Fitting a three-helix minibinder to a repressor-like protein

A binding site that mixes oily rings with charged side chains poses a chemical problem: a binder must cover the greasy parts without cutting off the charges from water or a partner. The bacteriophage CI repressor N-terminal domain-containing protein of Desulfolithobacter dissulfuricans presents such a site, mostly along its helices. All structures and binding effects here are computed rather than measured, and may be mistaken.

The target: MTFEKIWERIKNETKINNFTELARVAKTTHQYVSRKKKANDFPIKWAYLVAKKYGLSTEWILTGKGPKRLDQQTTRESYENEFLELVDEWLTELTRKEPRRAEWFRYQFEDSFPGFKEWMKRREAQGQGEGDTNRNVA

The starting binder, 64 residues long: SPLEEFLRFVEFVARAIMDFEGVSPETRRTIMDLLRRLMEAKTDEERGRLISQLVSVLRPVIAQ

Predicted structure:
């Protein structure tokens, strides 16, 4: 059960041991937590608030996938690369499922960020992602 | 500046993801708050932490 699996991950990794404590962290009421449990629905906002307080990944809390804790991306290049990876994943899926929307996004993006095409061409021509990137996305 | 351009890109894409995939009003507020904090951050360490949090929230949105 999705709510119960999320709840077990939270109990195992935090000091939160009952719905009163969960409600306090999630900035809601015990009654509303109980209602969401019955509905088998764990809001992303609650997972985010728990994750932020305890240094956990929101994705891991919700799905069990990915690392339990977030890596600290302390350089500009490293967090730029992390975000670009997400964008690539999203656009790949969007292109498969809704190619007209993907094309519309591409037009809007190119209009908003005219230098980005050239930057992307340079990254694609490198083909390597060795840890030496010094380029801006824009 | 190159940083400012990247941050504009982050906001543009995050907004597009929310619009295309659909999110609850509460999830939208969470993402918008992260974007605001990211724009206000003063150090690469803080920006890195905020980017990781943002990506961690957006991945479930993309997968829904």

Each mutant is built on and compared with the best design so far, the incumbent. Substitutions are always in the binder, and the residues they touch are the target's.

What happens with tyrosine in place of Val13, which rests on the target's Phe83, Val87 and Trp90? Little change in binding is expected, and valine stays. The ring keeps those partners and adds Phe105 and Phe109, so there seems to be room here but no reward for filling it.

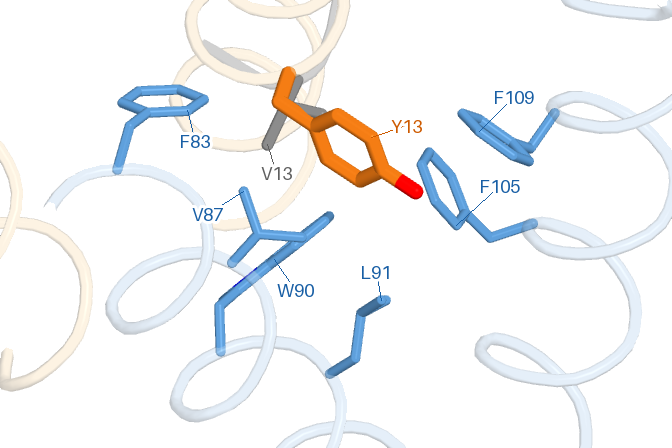
Tyrosine in place of Val13 among the target's Phe83, Val87, Trp90, Phe105 and Phe109, with the old side chain gray, the new one orange and the target's residues blue. Here and below, any dashes link polar atoms that lie close in one sampled model; a bond that most other predictions lack is treated as absent in the text.

How about arginine in place of Asp19, which only grazes the target's Arg101? This is expected to help, and the mutant becomes the incumbent. Arg19 merely brushes Trp104, so the contacts offer no clear explanation.

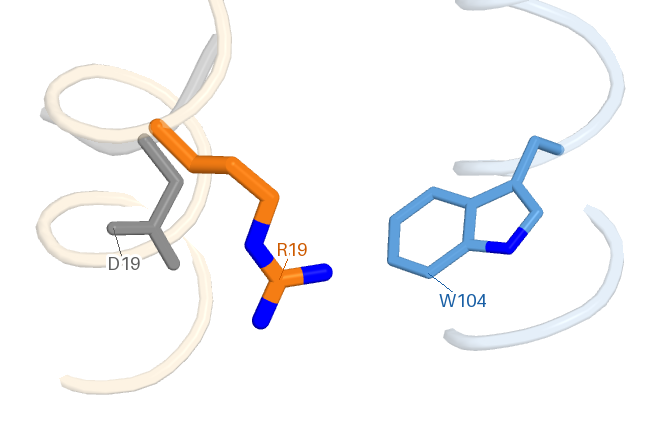
Arginine in place of Asp19, beside the target's Trp104.

What does threonine do in place of Ala14, which has no steady partner? It is expected to hurt and is dropped. Thr14 hardly reaches the target's Phe83. The cost may lie within the binder, since branched threonine suits a helix less well than alanine.

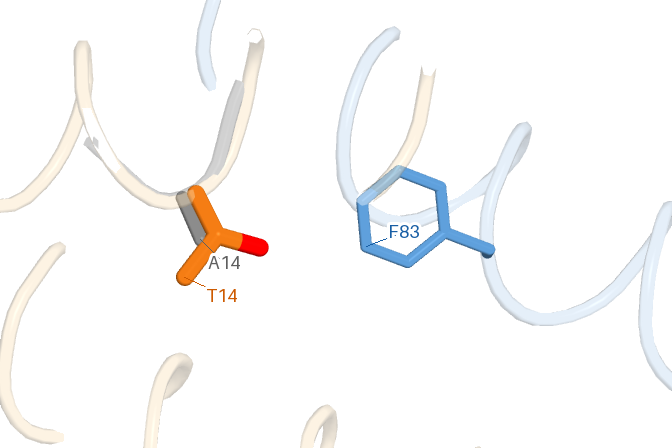
Threonine in place of Ala14, near the target's Phe83.

What about aspartate in place of Phe9, methionine in place of Phe12 and arginine in place of Leu54? Phe9 nestles among the target's Phe83, Leu84, Val87, Phe109, Phe113 and Phe116. Phe12 meets Phe105, Gln108, Phe109 and Phe113, while Leu54 skims Phe83. The combination is expected to hurt badly and is discarded. No reliable bound arrangement emerges. Putting aspartate's charge in an oily pocket is a likely cause, though the substitutions are not separated.

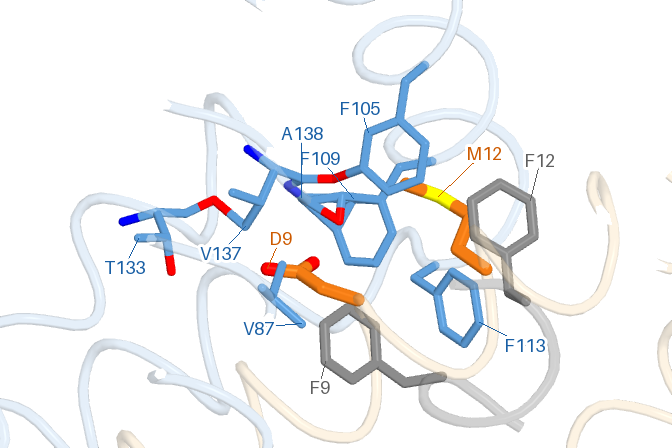
Aspartate in place of Phe9 and methionine in place of Phe12, laid onto the earlier design's pose near the target's Val87, Phe105, Phe109 and Phe113.

Does it matter if glutamate stands in place of Ser56, which hydrogen-bonds to the target's backbone at Thr58 and Glu59? The expected effect is negligible, and serine remains. Glu56 finds no lasting partner, suggesting that those bonds contribute little overall.

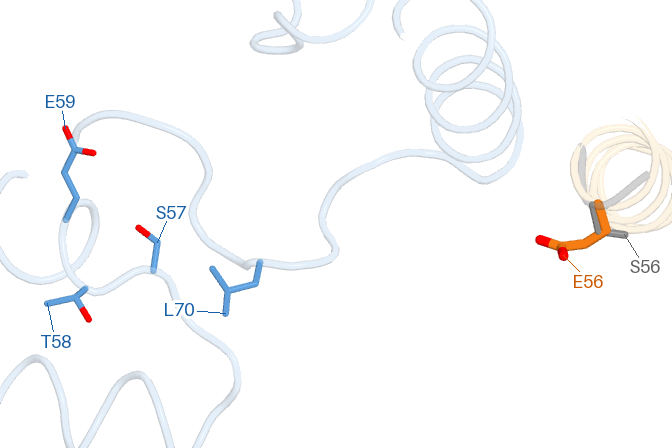
Glutamate in place of Ser56, near the target's Ser57, Thr58, Glu59 and Leu70.

What comes of serine in place of Pro2, isoleucine in place of Thr30 and glutamate in place of Gln53? Pro2 has no regular contact, Thr30 leans on the target's Tyr48, and Gln53 lightly touches Tyr48, Lys52 and Leu70. Together they are expected to help, and all are carried forward. Ser2 hydrogen-bonds to Trp119, Ile30 lies against Lys45 and Tyr48, and Glu53 meets Leu70, although the binder's Asp44 loses its salt bridge to Arg76. Isoleucine plausibly suits a tyrosine ring and lysine's carbon chain, but the credit belongs to the group.

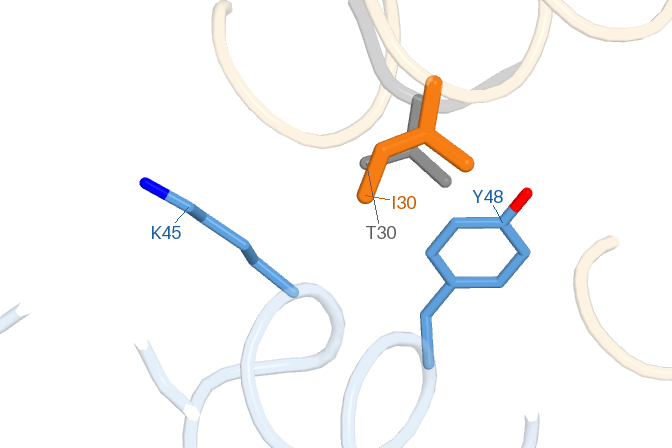
Isoleucine in place of Thr30, with the target's Lys45 and Tyr48.

How does the binder fare with valine in place of Phe20, tyrosine in place of Glu21 and threonine in place of Ile30? Phe20 spans the target's Trp90, Leu94, Arg101 and Trp104, Glu21 hydrogen-bonds to Trp90, and Ile30 covers Lys45 and Tyr48. This set is expected to hurt, so the incumbent stands. Val20 retains only Arg101, Tyr21 both bonds to and lies on Trp90, and Thr30 loses steady contact. Reduced nonpolar coverage may be responsible, but no single substitution can be blamed.

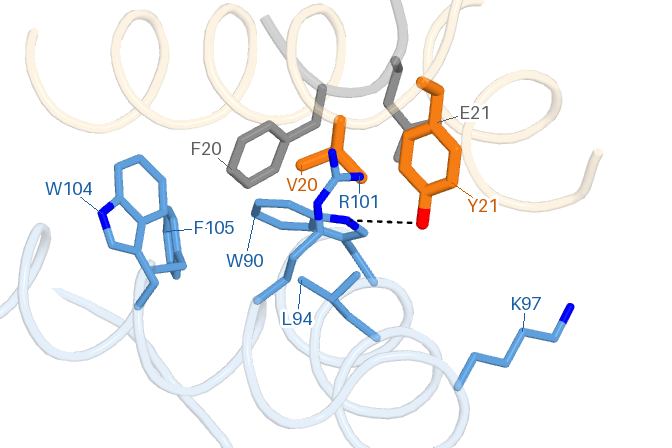
Valine in place of Phe20 and tyrosine in place of Glu21, around the target's Trp90, Leu94, Arg101 and Trp104.

What about lysine in place of Arg8, which rests on the target's Phe113 and hydrogen-bonds to the backbone of Ser112? Predicted binding hardly moves, and arginine is retained. Lysine keeps Phe113 but drops the bond, which appears dispensable.

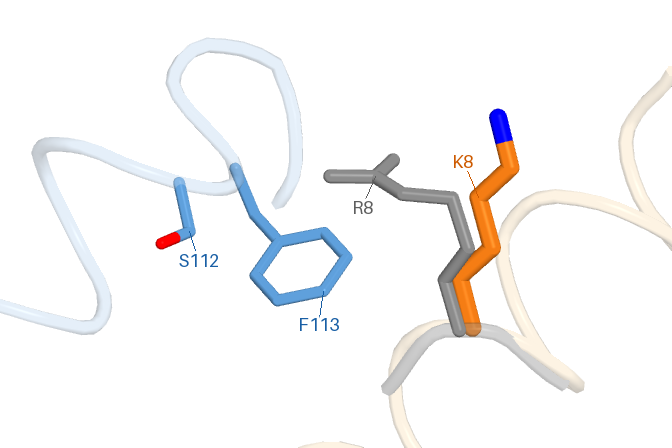
Lysine in place of Arg8, by the target's Ser112 and Phe113.

What follows from alanine in place of Pro60, which presses on the target's Glu59 and Leu62? The substitution is expected to help and joins the incumbent. Ala60 itself makes only glancing contacts, but the binder's Val55 gains Glu82, and its Ser56 trades a backbone bond with Glu59 for bonds to Ser57 and Thr58. A few other contacts fade. Proline cannot donate a backbone hydrogen bond, so replacing it may let the third helix settle better.

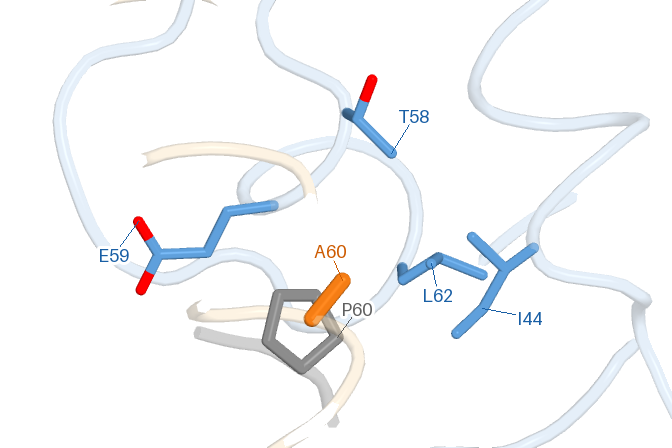
Alanine in place of Pro60, near the target's Ile44, Thr58, Glu59 and Leu62.

How does leucine do in place of Phe12, against the target's Phe105, Gln108, Phe109 and Phe113? It is expected neither to help nor to hurt, and is not adopted. Leucine loses Phe113 but holds the rest, so a ring seems optional here.

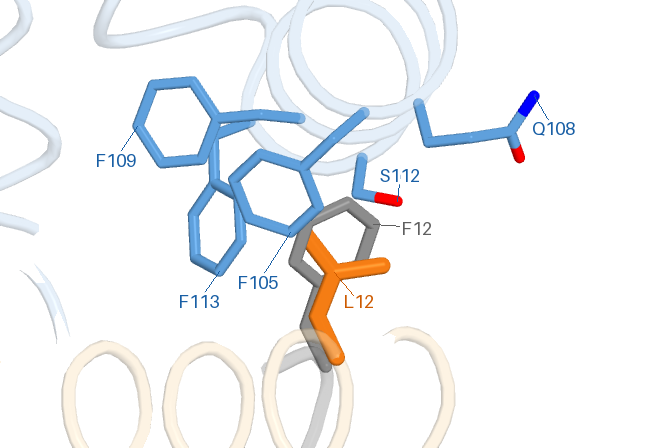
Leucine in place of Phe12, facing the target's Phe105, Gln108, Phe109 and Phe113.

And tyrosine in place of that same Phe12, with serine in place of Ala16 and tyrosine in place of Ile51? Ala16 touches the target's Trp90 and Phe105, and Ile51 touches Tyr79. The prediction is about level, leaving the incumbent unchanged. Tyr12 hydrogen-bonds to Gln108 and meets Ser112 but gives up Phe105 and Phe113. Ser16 adds Phe109 and Tyr51 adds Phe83. Gains and losses may cancel.

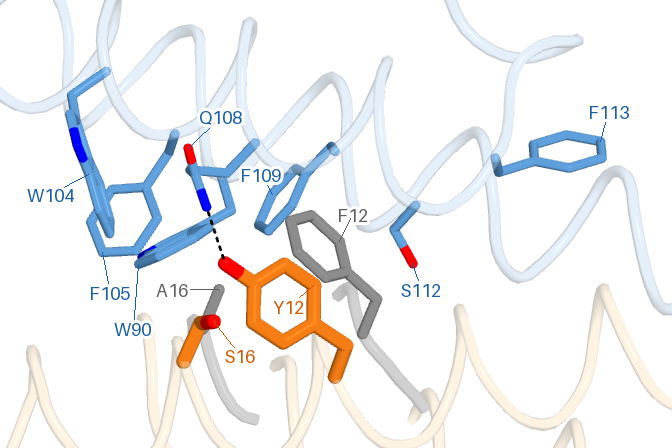
Tyrosine in place of Phe12 and serine in place of Ala16, near the target's Trp90, Phe105, Gln108 and Phe109.

What is the effect of arginine in place of Phe6, which lies across the target's Tyr79, Glu80 and Phe83? No real difference is expected, and phenylalanine stays. Arg6 leaves the rings and forms a salt bridge with Glu80, while the binder's Asp44 regains its bridge to Arg76. Charge pairing apparently offsets the lost packing.

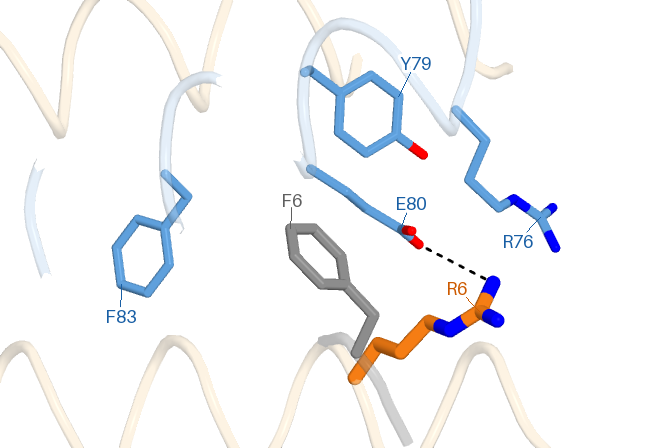
Arginine in place of Phe6, with the target's Arg76, Tyr79, Glu80 and Phe83.

What about tyrosine in place of Val10, lysine in place of Val13 and asparagine in place of Val61? Val10 sits on the target's Phe83, Val13 meets Phe83, Val87 and Phe105, and Val61 grazes Ile44. These are expected to hurt severely, and none is kept. Tyr10 adds Glu80 and Asn61 settles on Ile44, while Lys13 lies among Phe83, Val87 and Phe109 and the binder's Phe6 slips off Phe83. Since bulky tyrosine is tolerated at position 13, lysine's buried charge is a reasonable, if unproven, suspect.

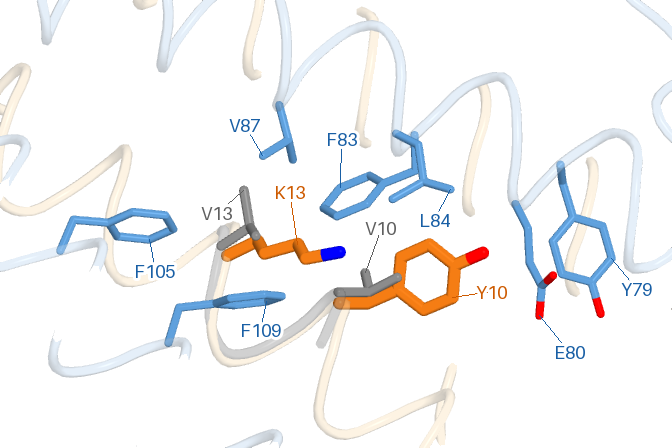
Lysine in place of Val13 and tyrosine in place of Val10, by the target's Glu80, Phe83, Val87 and Phe109.

With Ala60 now present, what does lysine do in place of Arg8, still partnered with the target's Ser112 and Phe113? Again the expected effect is neutral, and arginine stays. As before, the Phe113 contact survives and the Ser112 bond goes, at no apparent cost.

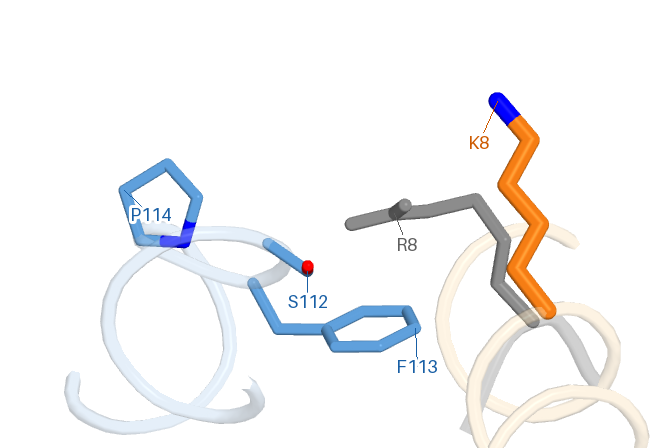
Lysine in place of Arg8, near the target's Ser112, Phe113 and Pro114.

How about alanine in place of Val10, on the target's Phe83? Binding is expected to stay much the same, so valine remains. Alanine still reaches the ring, and the binder's Ile51 now touches it too, perhaps making up for the smaller side chain.

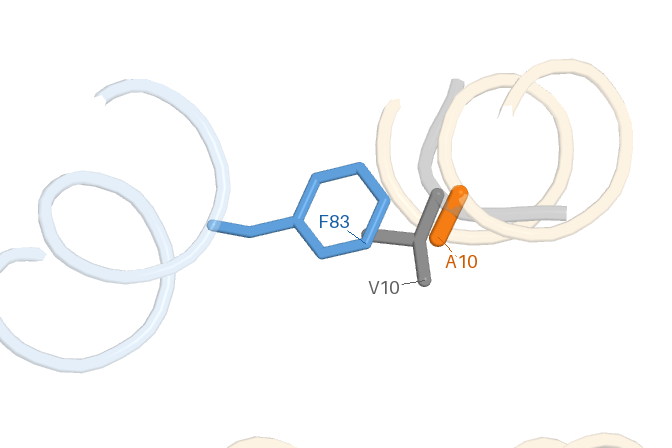
Alanine in place of Val10, against the target's Phe83.

What happens with valine in place of Phe20, alanine in place of Glu45 and lysine in place of Arg49? Phe20 covers the target's Trp90, Leu94, Arg101 and Trp104, while the other two skim the loop around Gln73. No appreciable change is expected, and the incumbent holds. Val20 keeps Trp90 and Arg101 this time, and the loop contacts stay faint. Valine here therefore need not be costly, and may not explain the earlier setback.

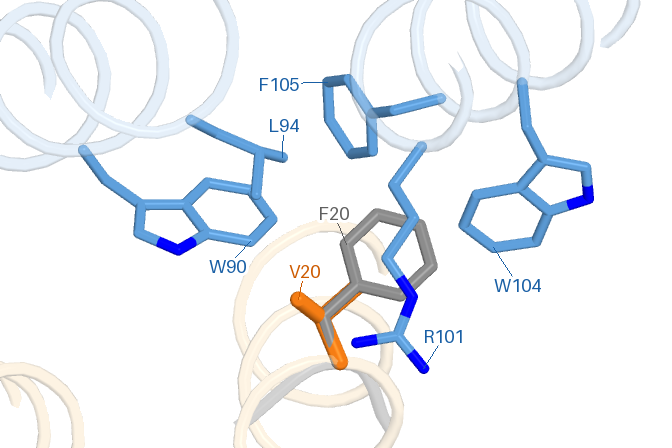
Valine in place of Phe20, near the target's Trp90, Leu94, Arg101, Trp104 and Phe105.

The best design overall carries Ser2, Arg19, Ile30, Glu53 and Ala60, and is predicted to bind far better than the start: SSLEEFLRFVEFVARAIMRFEGVSPETRRIIMDLLRRLMEAKTDEERGRLISELVSVLRAVIAQ

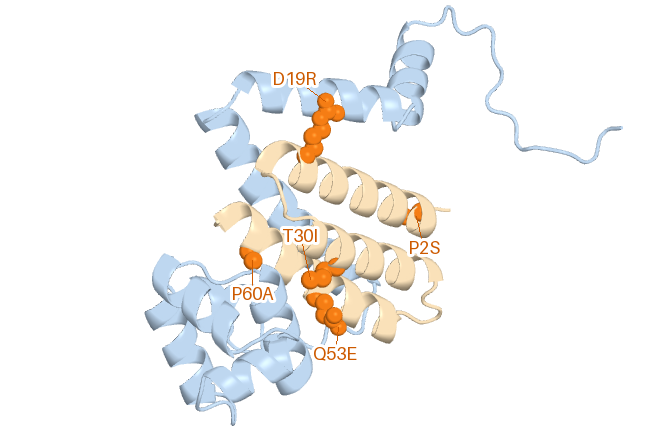
The final complex, with the target pale blue, the binder pale orange and side chains that differ from the start as orange spheres.

The predictions favor a nonpolar first helix over the target's Phe83, Val87, Trp90, Phe105, Phe109 and Phe113. The binder's Phe9 and Val13 lie at the heart of this patch, flanked by Phe12, Ala16, Ile17 and Phe20. Size seems flexible at positions 10, 12, 13 and 20, and position 6 accepts either a ring or a positive partner for the target's Glu80. Charges at 9 and 13 are best avoided, though each is seen only alongside other substitutions, and alanine is preferred to threonine at 14.

The binder's third helix supplies nonpolar Ile51, Val55, Leu58 and Ile62 against the target's Tyr79, Phe83, Leu86 and Trp90, and alanine is favored over proline at 60. Around the edges, the predictions favor arginine at 19 and, as a group, Ser2, Ile30 and Glu53. In the final model, Ile30 covers the target's Lys45 and Tyr48, and Glu53 pairs with its Lys52. Hydrogen bonds from binder positions 8 and 56 appear to matter less than keeping the oily center covered and free of charge.